Researcher: The target is a bacterial antibiotic biosynthesis monooxygenase.

Its sequence is: MDLIVVLTAKDTGNAAVLRELLATQATLSRKEPGCIRFEIFESQTAPGTFIVVERWQSQEALDVHRKAEAITTVYIPKILPLVERTLHVCTVLPGT

The starting nanobody, numbered sequentially along its chain, is: QVQLVETGGGLVQPGGSLRLSCTASGFTLGLYGMNWVRQAPGKGLEWLSGIDAFVSFTYYADSVKGRFTISRDNAKNTLYLQMNSLQPDDTAVYFCAKEEKPNAFHYGDVGRLIWGQGTQVTVSS

Structure prediction before any mutation:
Amino acid sequence: MDLIVVLTAKDTGNAAVLRELLATQATLSRKEPGCIRFEIFESQTAPGTFIVVERWQSQEALDVHRKAEAITTVYIPKILPLVERTLHVCTVLPGT
Amino acid sequence: QVQLVETGGGLVQPGGSLRLSCTASGFTLGLYGMNWVRQAPGKGLEWLSGIDAFVSFTYYADSVKGRFTISRDNAKNTLYLQMNSLQPDDTAVYFCAKEEKPNAFHYGDVGRLIWGQGTQVTVSS
């Protein structure tokens, strides 16, 4: 399962704290069974904007993830209050 | 035209349960983040719960976590709130609320939502 998450800081002054929190979330998420890809990009052109690229082995792995340490201790309590979020559930285009 | 119609409110005794329904028309409910919000008499709006578009991740305010459950049925274009262990402090008008844009989600934020008409829940002995 492929997910693209766009996180935009409500206050661009929080970019430094978001970098640290997102790095922690990525470290925790990559340790989870079924996490195939978890990478975070910071936009060079839109201040305070971060793009998270995720791939999970199955819906079951994603369901476990949403209750895991990365989500319950970092993402929900610390990251989500600071950002506006958009979620894209994706498929890879054939031949790419 | 977007419409959200809440039903299932009423009078219930403390410790009781209610299930609220929100029927959506004019849009596909599963493509949007959906929320429940309440307003107690003389108080401001309180965000209670949210559910993501597509992946159905659920979120809860601390005041209702463990007692309330958000869910949806995409085939019926309907959002639900199961409310258990109700107490007098849960007395409020309950609103179903839609994220303005597809795939967006504003955790814990009652701004930028499109509101239903509301349903009254009264918890009294």
């Amino acid at each position: 399962m492929d997910l693209i998450v766009v996180l935009t800081a409500k206050d661009t002054g929080n970019a430094a704290v978001l970098r640290e929190l997102l790095a922690t979330q990525a470290t925790l998420s990559r340790k989870e069974p079924g996490c195939i890809r978890f990478e975070i990009f910071e936009s060079q052109t839109a201040p305070g904007t971060f793009i998270v690229v995720e791939r999970w082995q199955s819906q079951e792995a994603l369901d476990v993830h949403r209750k895991a340490e990365a989500i319950t201790t970092v993402y929900i309590p610390k990251i989500l209050p600071l950002v506006e979020r958009t979620l894209h559930v994706c498929t890879v285009l054939p031949g790419t | 035209q977007v419409q959200l119609v809440e039903t299932g409110g009423g009078l219930v005794q403390p410790g009781g349960s209610l299930r609220l329904s929100c029927t959506a028309s004019g849009f596909t409910l599963g493509l949007y983040g959906m929320n429940w919000v309440r307003q107690a008499p003389g108080k401001g709006l309180e965000w209670l719960s949210g559910i993501d578009a597509f992946v159905s991740f659920t979120y809860y305010a601390d005041s209702v976590k463990g007692r309330f459950t958000i869910s949806r049925d995409n085939a019926k274009n309907t959002l639900y709130l199961q409310m258990n262990s109700l107490q007098p402090d849960d007395t409020a008008v309950y609103f179903c609320a839609k994220e303005e844009k597809p795939n967006a989600f504003h955790y814990g934020d009652v701004g930028r939502l499109i509101w239903g008409q509301g349903t009254q829940v009264t918890v009294s002995s």

Modeller: All structures and outcomes here are computed predictions, not laboratory measurements.

Researcher: The first round makes V55L and A104S in the binder. Which way does affinity shift?

Modeller: Upward, by prediction, so this becomes the incumbent, the design that new substitutions build on. In CDR2, Val55 rests against target Leu87, while the longer leucine also reaches Val89 on the same strand. In CDR3, Ala104 only grazes target Arg85 and Thr86, whereas serine brings a hydroxyl and hydrogen-bonds to target Glu84. Binder Arg112 loses its salt bridge to that glutamate. Either substitution could account for the gain.

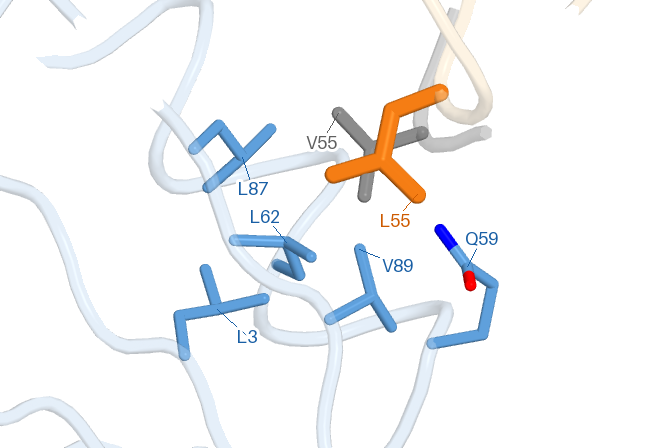
V55L near target Leu87 and Val89, with the old side chain gray, the new one orange and target residues blue. Throughout, dashed lines are the polar contacts of just the one model drawn; the text follows the consensus of the predictions, so the two can differ.

Researcher: What's the verdict on F54G with H106T?

Modeller: Neutral: predicted binding is about the same, and the incumbent stays. Glycine gives up Phe54's faint contact with target Val89. His106 packs against and hydrogen-bonds to target Glu84, while threonine only brushes that area. Binder Ser104 also loses its bond to Glu84, but binder Tyr59 gains one to target Arg85, which may compensate.

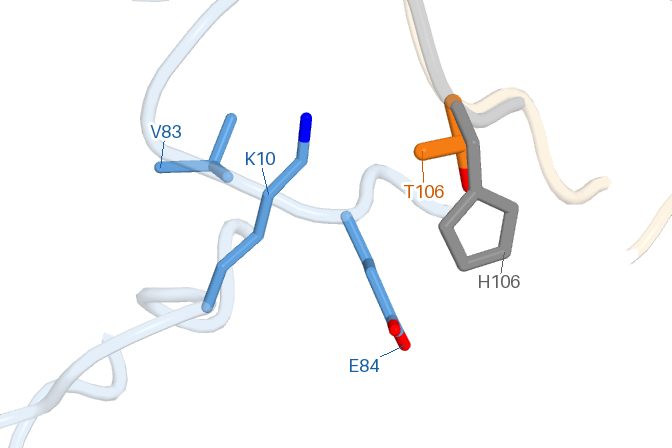
H106T beside target Lys10, Val83 and Glu84.

Researcher: Tell me if S104P with Y107F compromises binding.

Modeller: Yes, severely, in the prediction. The incumbent's Ser104 bonds to target Glu84, and its Tyr107 lies on a hydrophobic patch of target Ile76, Leu80 and Pro81. Both substitutions remove a hydroxyl, and proline also constrains the backbone. The variant cannot be placed reliably, so these are only possible causes.

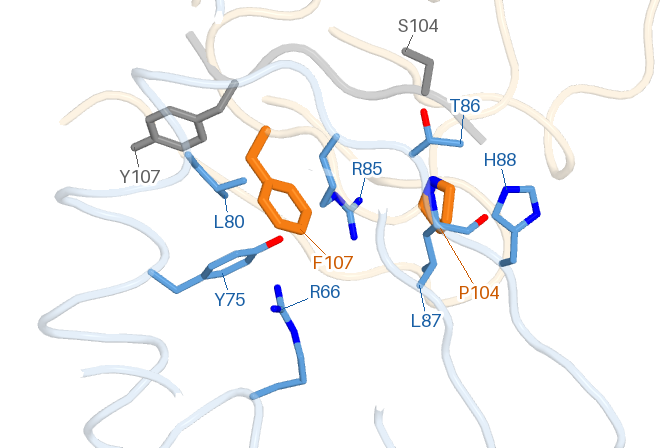
S104P and Y107F laid onto the earlier design's pose, near target Leu80, Arg85 and Thr86.

Researcher: Which way do L55V, N103Y and F105Q move affinity?

Modeller: Sharply downward, as modelled. Binder Asn103 and Phe105 form backbone hydrogen bonds with the backbone of target Leu87 and Arg85, respectively, much as paired strands do. New side chains might disturb that alignment, while valine shortens the reach toward target Val89. No dependable binding geometry emerges to confirm this.

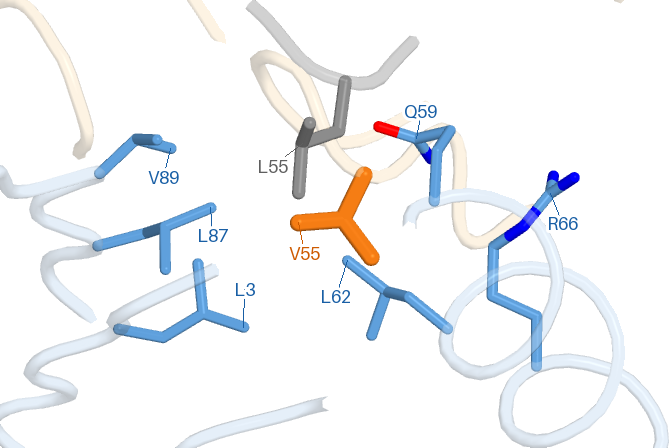
L55V near target Leu62, Leu87 and Val89.

Researcher: What's the verdict on H106Y with D109R?

Modeller: Unfavourable, with far weaker predicted binding. Binder His106 hydrogen-bonds to target Glu84, and binder Asp109 forms a salt bridge with target Lys10. Arginine would put like charges together, and tyrosine may not fit where histidine does, though the new contacts are uncertain.

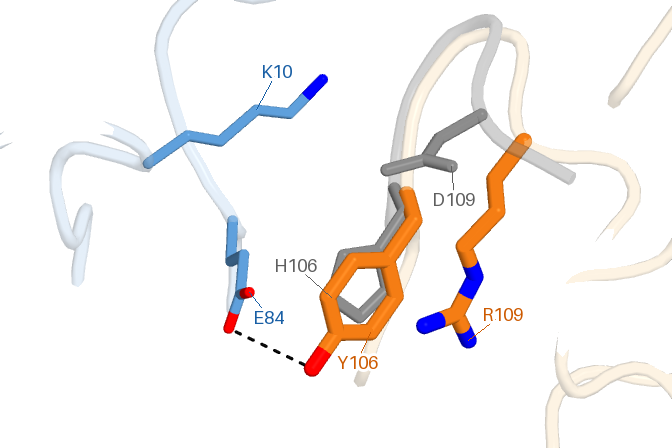
H106Y and D109R with target Lys10 and Glu84.

Researcher: Do S104W and Y107I compromise binding?

Modeller: Yes, a large loss is expected, and the variant finds no convincing position. Tryptophan puts a bulky ring system where a small serine bonds to target Glu84. Isoleucine stays hydrophobic but may not span target Ile76, Leu80 and Pro81 as tyrosine does.

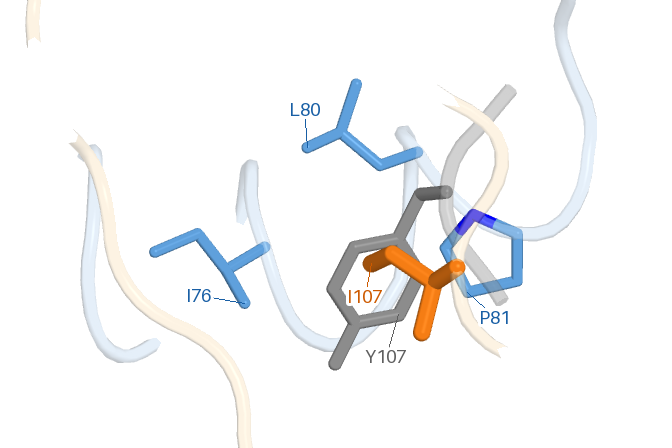
Y107I beside target Ile76, Leu80 and Pro81.

Researcher: Predict the direction for F105I with Y107F.

Modeller: Downward; computed affinity drops steeply, with no trustworthy complex. Binder Phe105 bonds to target Arg85 through its backbone, which isoleucine could do in principle. Side-chain shape may therefore matter there, or the loss may come from removing binder Tyr107's hydroxyl.

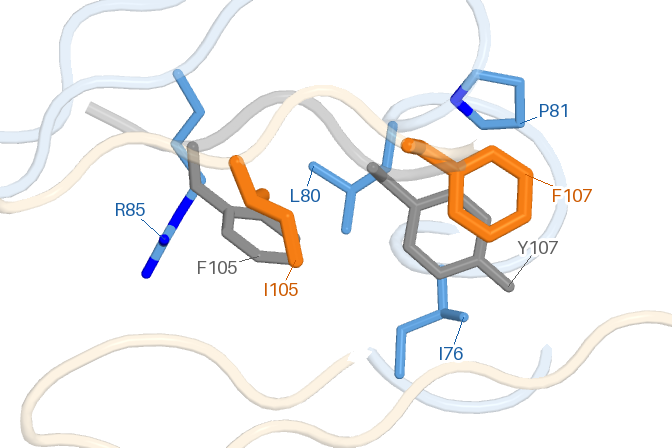
F105I and Y107F with target Ile76, Leu80, Pro81 and Arg85.

Researcher: And the verdict on F57Y with N103D?

Modeller: Unfavourable: modelled binding is much weaker. In CDR2, Phe57 lies against target Arg66, and tyrosine adds a hydroxyl to that ring. Binder Asn103 makes an additional hydrogen bond to the backbone of target Leu87. Aspartate's charge and lack of an amide donor could spoil this, but the variant's placement is unresolved.

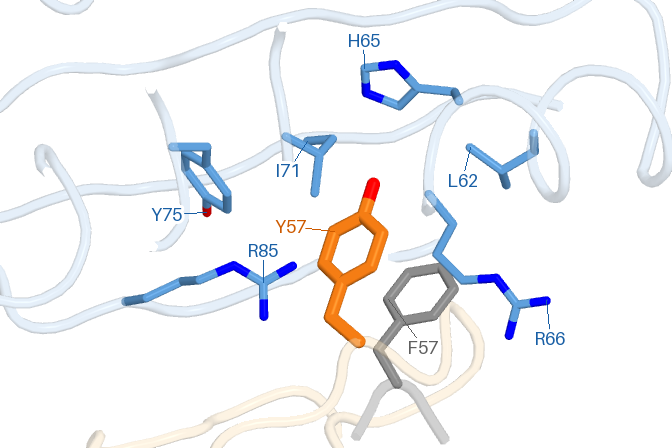
F57Y near target Leu62, His65 and Arg66.

Researcher: Does F57Y compromise binding when paired with N103L?

Modeller: Yes, the pair weakens predicted binding, though less drastically, and again gives no reliable structure. Leucine is close to asparagine in size, but its side chain cannot hydrogen-bond to target Leu87. Since both rounds share F57Y, leucine appears less harmful than aspartate at binder position 103.

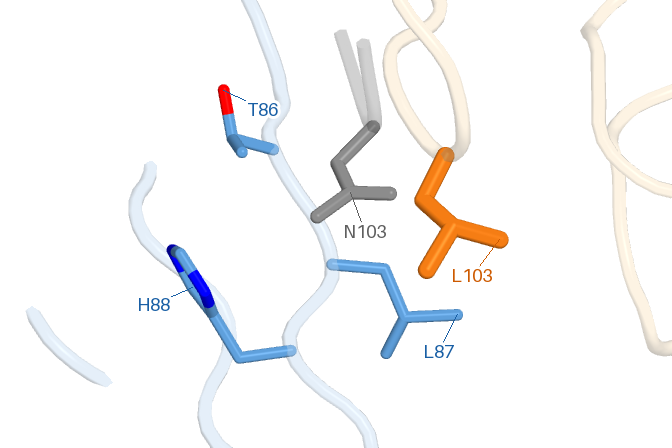
N103L beside target Thr86, Leu87 and His88.

Researcher: Where do L55P and F105Y send affinity?

Modeller: Far downward, by prediction. Proline could bend CDR2 and forfeit leucine's packing against target Leu87 and Val89. Tyrosine adds a polar tip to the residue paired with target Arg85. Without a credible complex, neither explanation can be preferred.

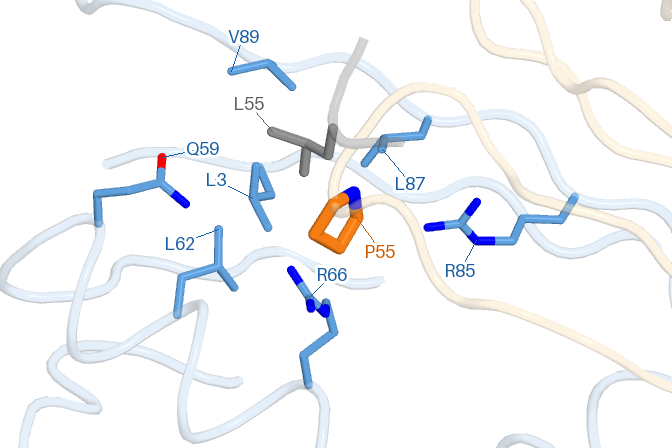
L55P near target Leu62, Leu87 and Val89.

Researcher: What's the verdict on N103Y with Y107F?

Modeller: Strongly unfavourable for predicted binding, with no settled arrangement. A large ring at binder position 103 may crowd the pairing with target Leu87, while the ring over target Leu80 loses its hydroxyl. Y107F looks conservative, yet it now features in three large losses, always with another substitution.

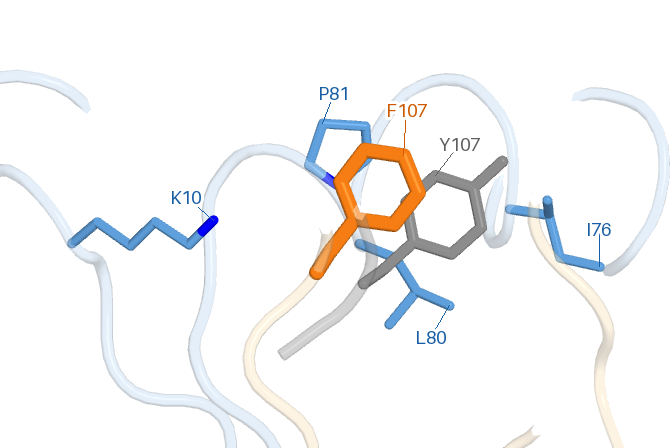
Y107F with target Lys10, Ile76, Leu80 and Pro81.

Researcher: Tell me if S104A with D109M compromises binding.

Modeller: Yes, computed binding is weaker. Alanine loses serine's hydrogen bond to target Glu84, and neutral methionine only skims target Lys10, where aspartate forms a salt bridge. Binder Arg112 regains its bridge to Glu84, apparently too little to offset those polar losses. The first round's design remains the incumbent.

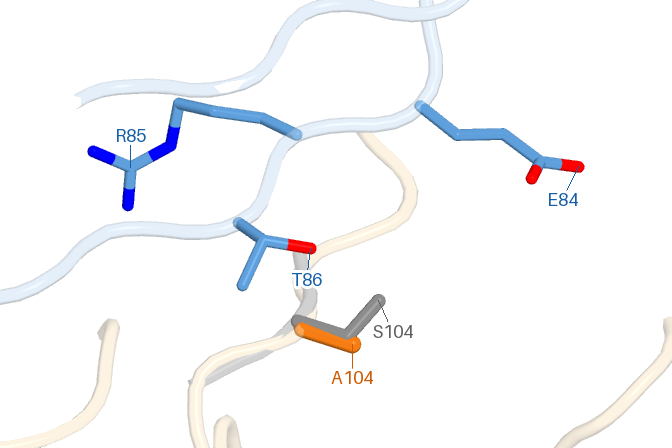
S104A beside target Glu84, Arg85 and Thr86.

Researcher: Which way do G33A and F57Y shift affinity?

Modeller: Upward; predicted affinity rises, and both enter the incumbent. Tyr57 keeps the packing against target Arg66 and adds hydrogen bonds to Gln59 and Asp63 on the target's helix, polar partners that suit a hydroxyl. Binder Tyr59 gains a hydrogen bond to target Arg85 and binder Phe105 packs against that arginine, while binder Leu55 leaves target Leu87. Position 33 in CDR1 has no steady contact either way, though alanine could help indirectly. The earlier losses with F57Y may thus reflect its partners at position 103.

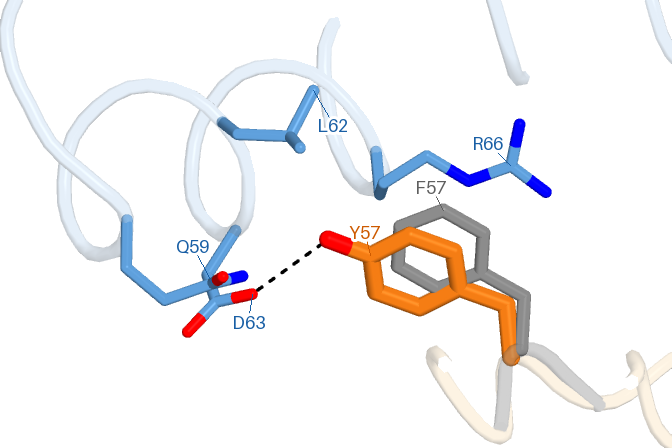
F57Y with target Gln59, Leu62, Asp63 and Arg66.

Researcher: What's the verdict on Y59L with Y107R?

Modeller: Unfavourable, with far weaker binding expected and no clear placement. Both binder tyrosines cover target Ile76 and Leu80, and Tyr59 also hydrogen-bonds to target Arg66 and Arg85. Leucine's side chain cannot make those bonds, and arginine brings charge to a hydrophobic patch, so either could be costly.

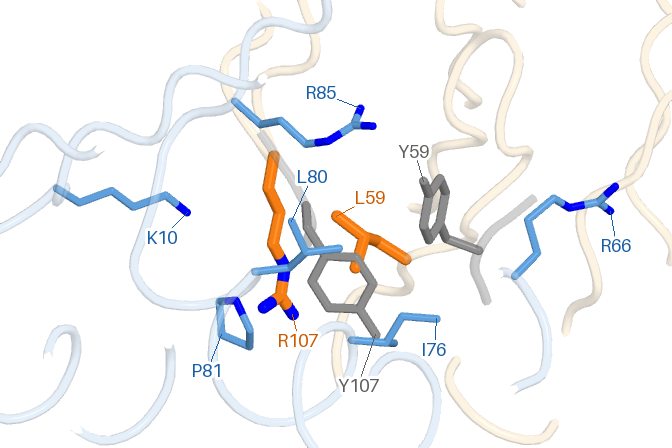
Y59L and Y107R near target Arg66, Ile76, Leu80 and Arg85.

Researcher: Do F54K and N103I compromise binding?

Modeller: Yes, heavily, according to the prediction, and the new contacts are unknown. Binder Phe54 has only a light hold on target Val89, but lysine would bring charge to that nonpolar spot. Isoleucine branches close to the backbone and may distort the pairing that binder Asn103 makes with target Leu87.

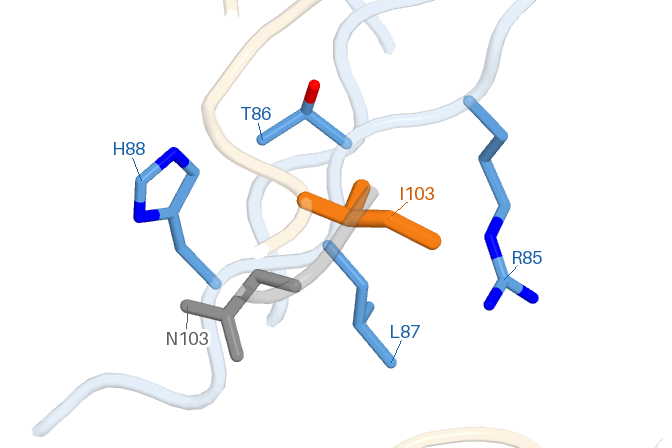
N103I laid onto the earlier design's pose, beside target Arg85, Thr86, Leu87 and His88.

Researcher: Predict the direction for Y57F with Y107H.

Modeller: Downward; modelled affinity falls a long way. Phenylalanine lacks the hydroxyl that reaches target Gln59 and Asp63. Histidine is smaller and more polar than tyrosine and probably covers target Ile76, Leu80 and Pro81 less well, although the variant's own contacts cannot be assigned.

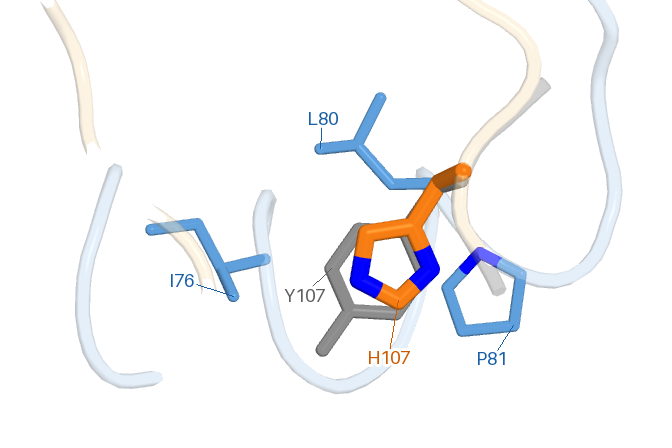
Y107H beside target Ile76, Leu80 and Pro81.

Researcher: What's the verdict on N103Q with Y107E?

Modeller: Unfavourable, with much weaker predicted binding and an uncertain structure. Glutamine keeps the amide, but its extra carbon may carry it past the backbone of target Leu87. Glutamate trades the ring lying on target Ile76, Leu80 and Pro81 for a charge that probably suits them poorly.

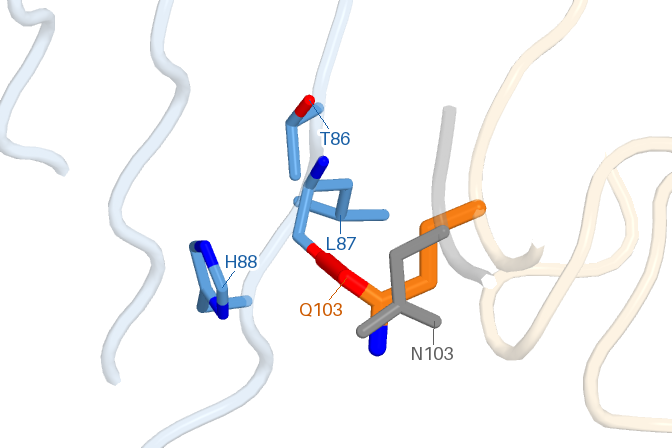
N103Q beside target Thr86, Leu87 and His88.

Researcher: Tell me if L29F, E100K and R112S compromise binding.

Modeller: They don't; they strengthen predicted binding, and all three join the incumbent. None of these positions, 29 in CDR1 or 100 and 112 in CDR3, steadily touches the target before or after. Binder Asn103 even loses its additional hydrogen bond to target Leu87, though their backbone pairing remains. The contacts don't explain the gain.

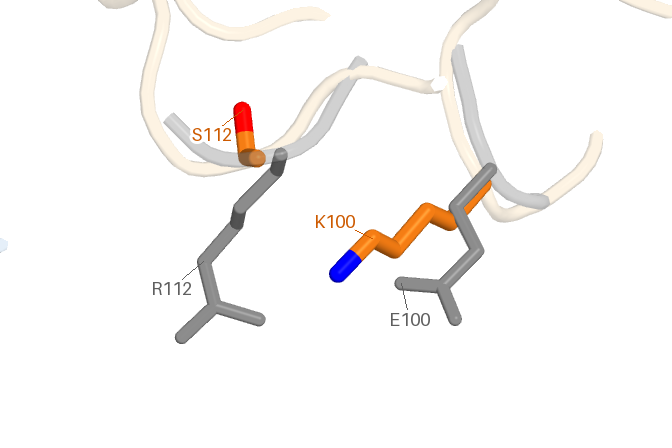
R112S and E100K, with no target residue close enough to be drawn.

Researcher: Which way do D52R and N103H shift affinity?

Modeller: Steeply downward, as computed, so the incumbent stays. Binder Asp52 forms a salt bridge with target Arg85, and arginine would turn that attraction into repulsion. Histidine's ring may also upset the backbone pairing with target Leu87. The variant's position is too doubtful to tell which matters.

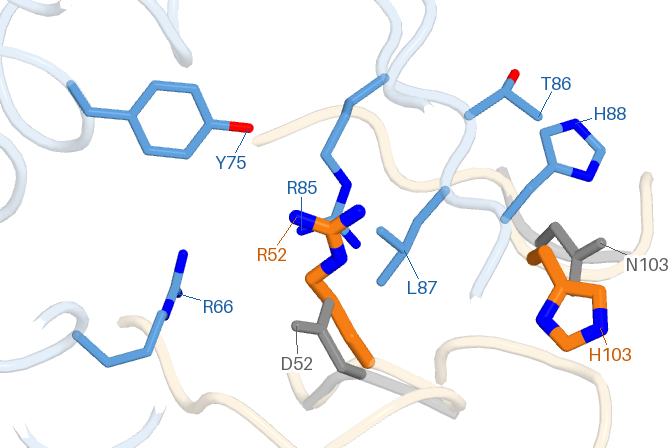
D52R and N103H laid onto the earlier design's pose, near target Arg66, Arg85 and Leu87.

Researcher: Which design is best overall?

Modeller: The incumbent carrying L29F, G33A, V55L, F57Y, E100K, A104S and R112S. It is predicted to bind far better than the starting nanobody, with moderate confidence in its interface.

Its sequence is: QVQLVETGGGLVQPGGSLRLSCTASGFTFGLYAMNWVRQAPGKGLEWLSGIDAFLSYTYYADSVKGRFTISRDNAKNTLYLQMNSLQPDDTAVYFCAKEKKPNSFHYGDVGSLIWGQGTQVTVSS

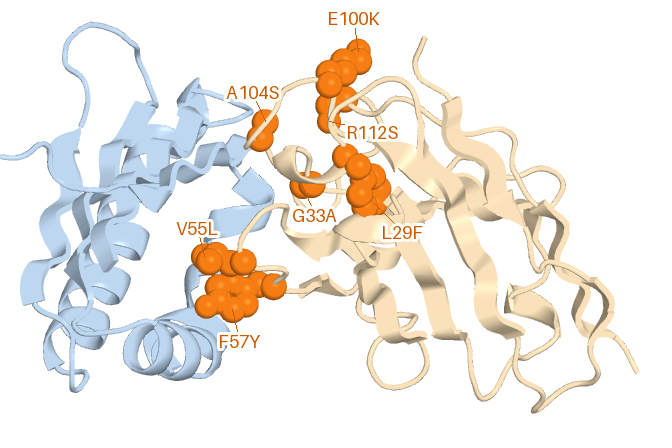
The whole final complex, with the target pale blue, the binder pale orange and side chains that differ from the start as orange spheres.

Researcher: What does this target want from a binder?

Modeller: The predictions favour a CDR3 whose backbone pairs with target Leu87 and Arg85, through binder Asn103 and Phe105. They favour tyrosines at binder positions 59 and 107 over target Ile76 and Leu80, with Tyr59 also bonding to target Arg66 and Arg85. A third tyrosine, at 57, rests on target Arg66 and bonds to Asp63.

Complementary polar groups surround that core. Binder Asp52 bridges to target Arg85, binder Lys101 and the small Ser104 engage target Glu84, and binder Asp109 sits against target Lys10. Binder Phe54 and His106 seem less essential, since shrinking both changes little.

The predictions argue against proline at binder positions 55 and 104, bulk at 104, and positive charge at 52 or 109. Every variant that replaces binder Asn103, Phe105 or Tyr107 also fares worse, even with similar side chains. Because substitutions always come in groups, each position's role remains an inference.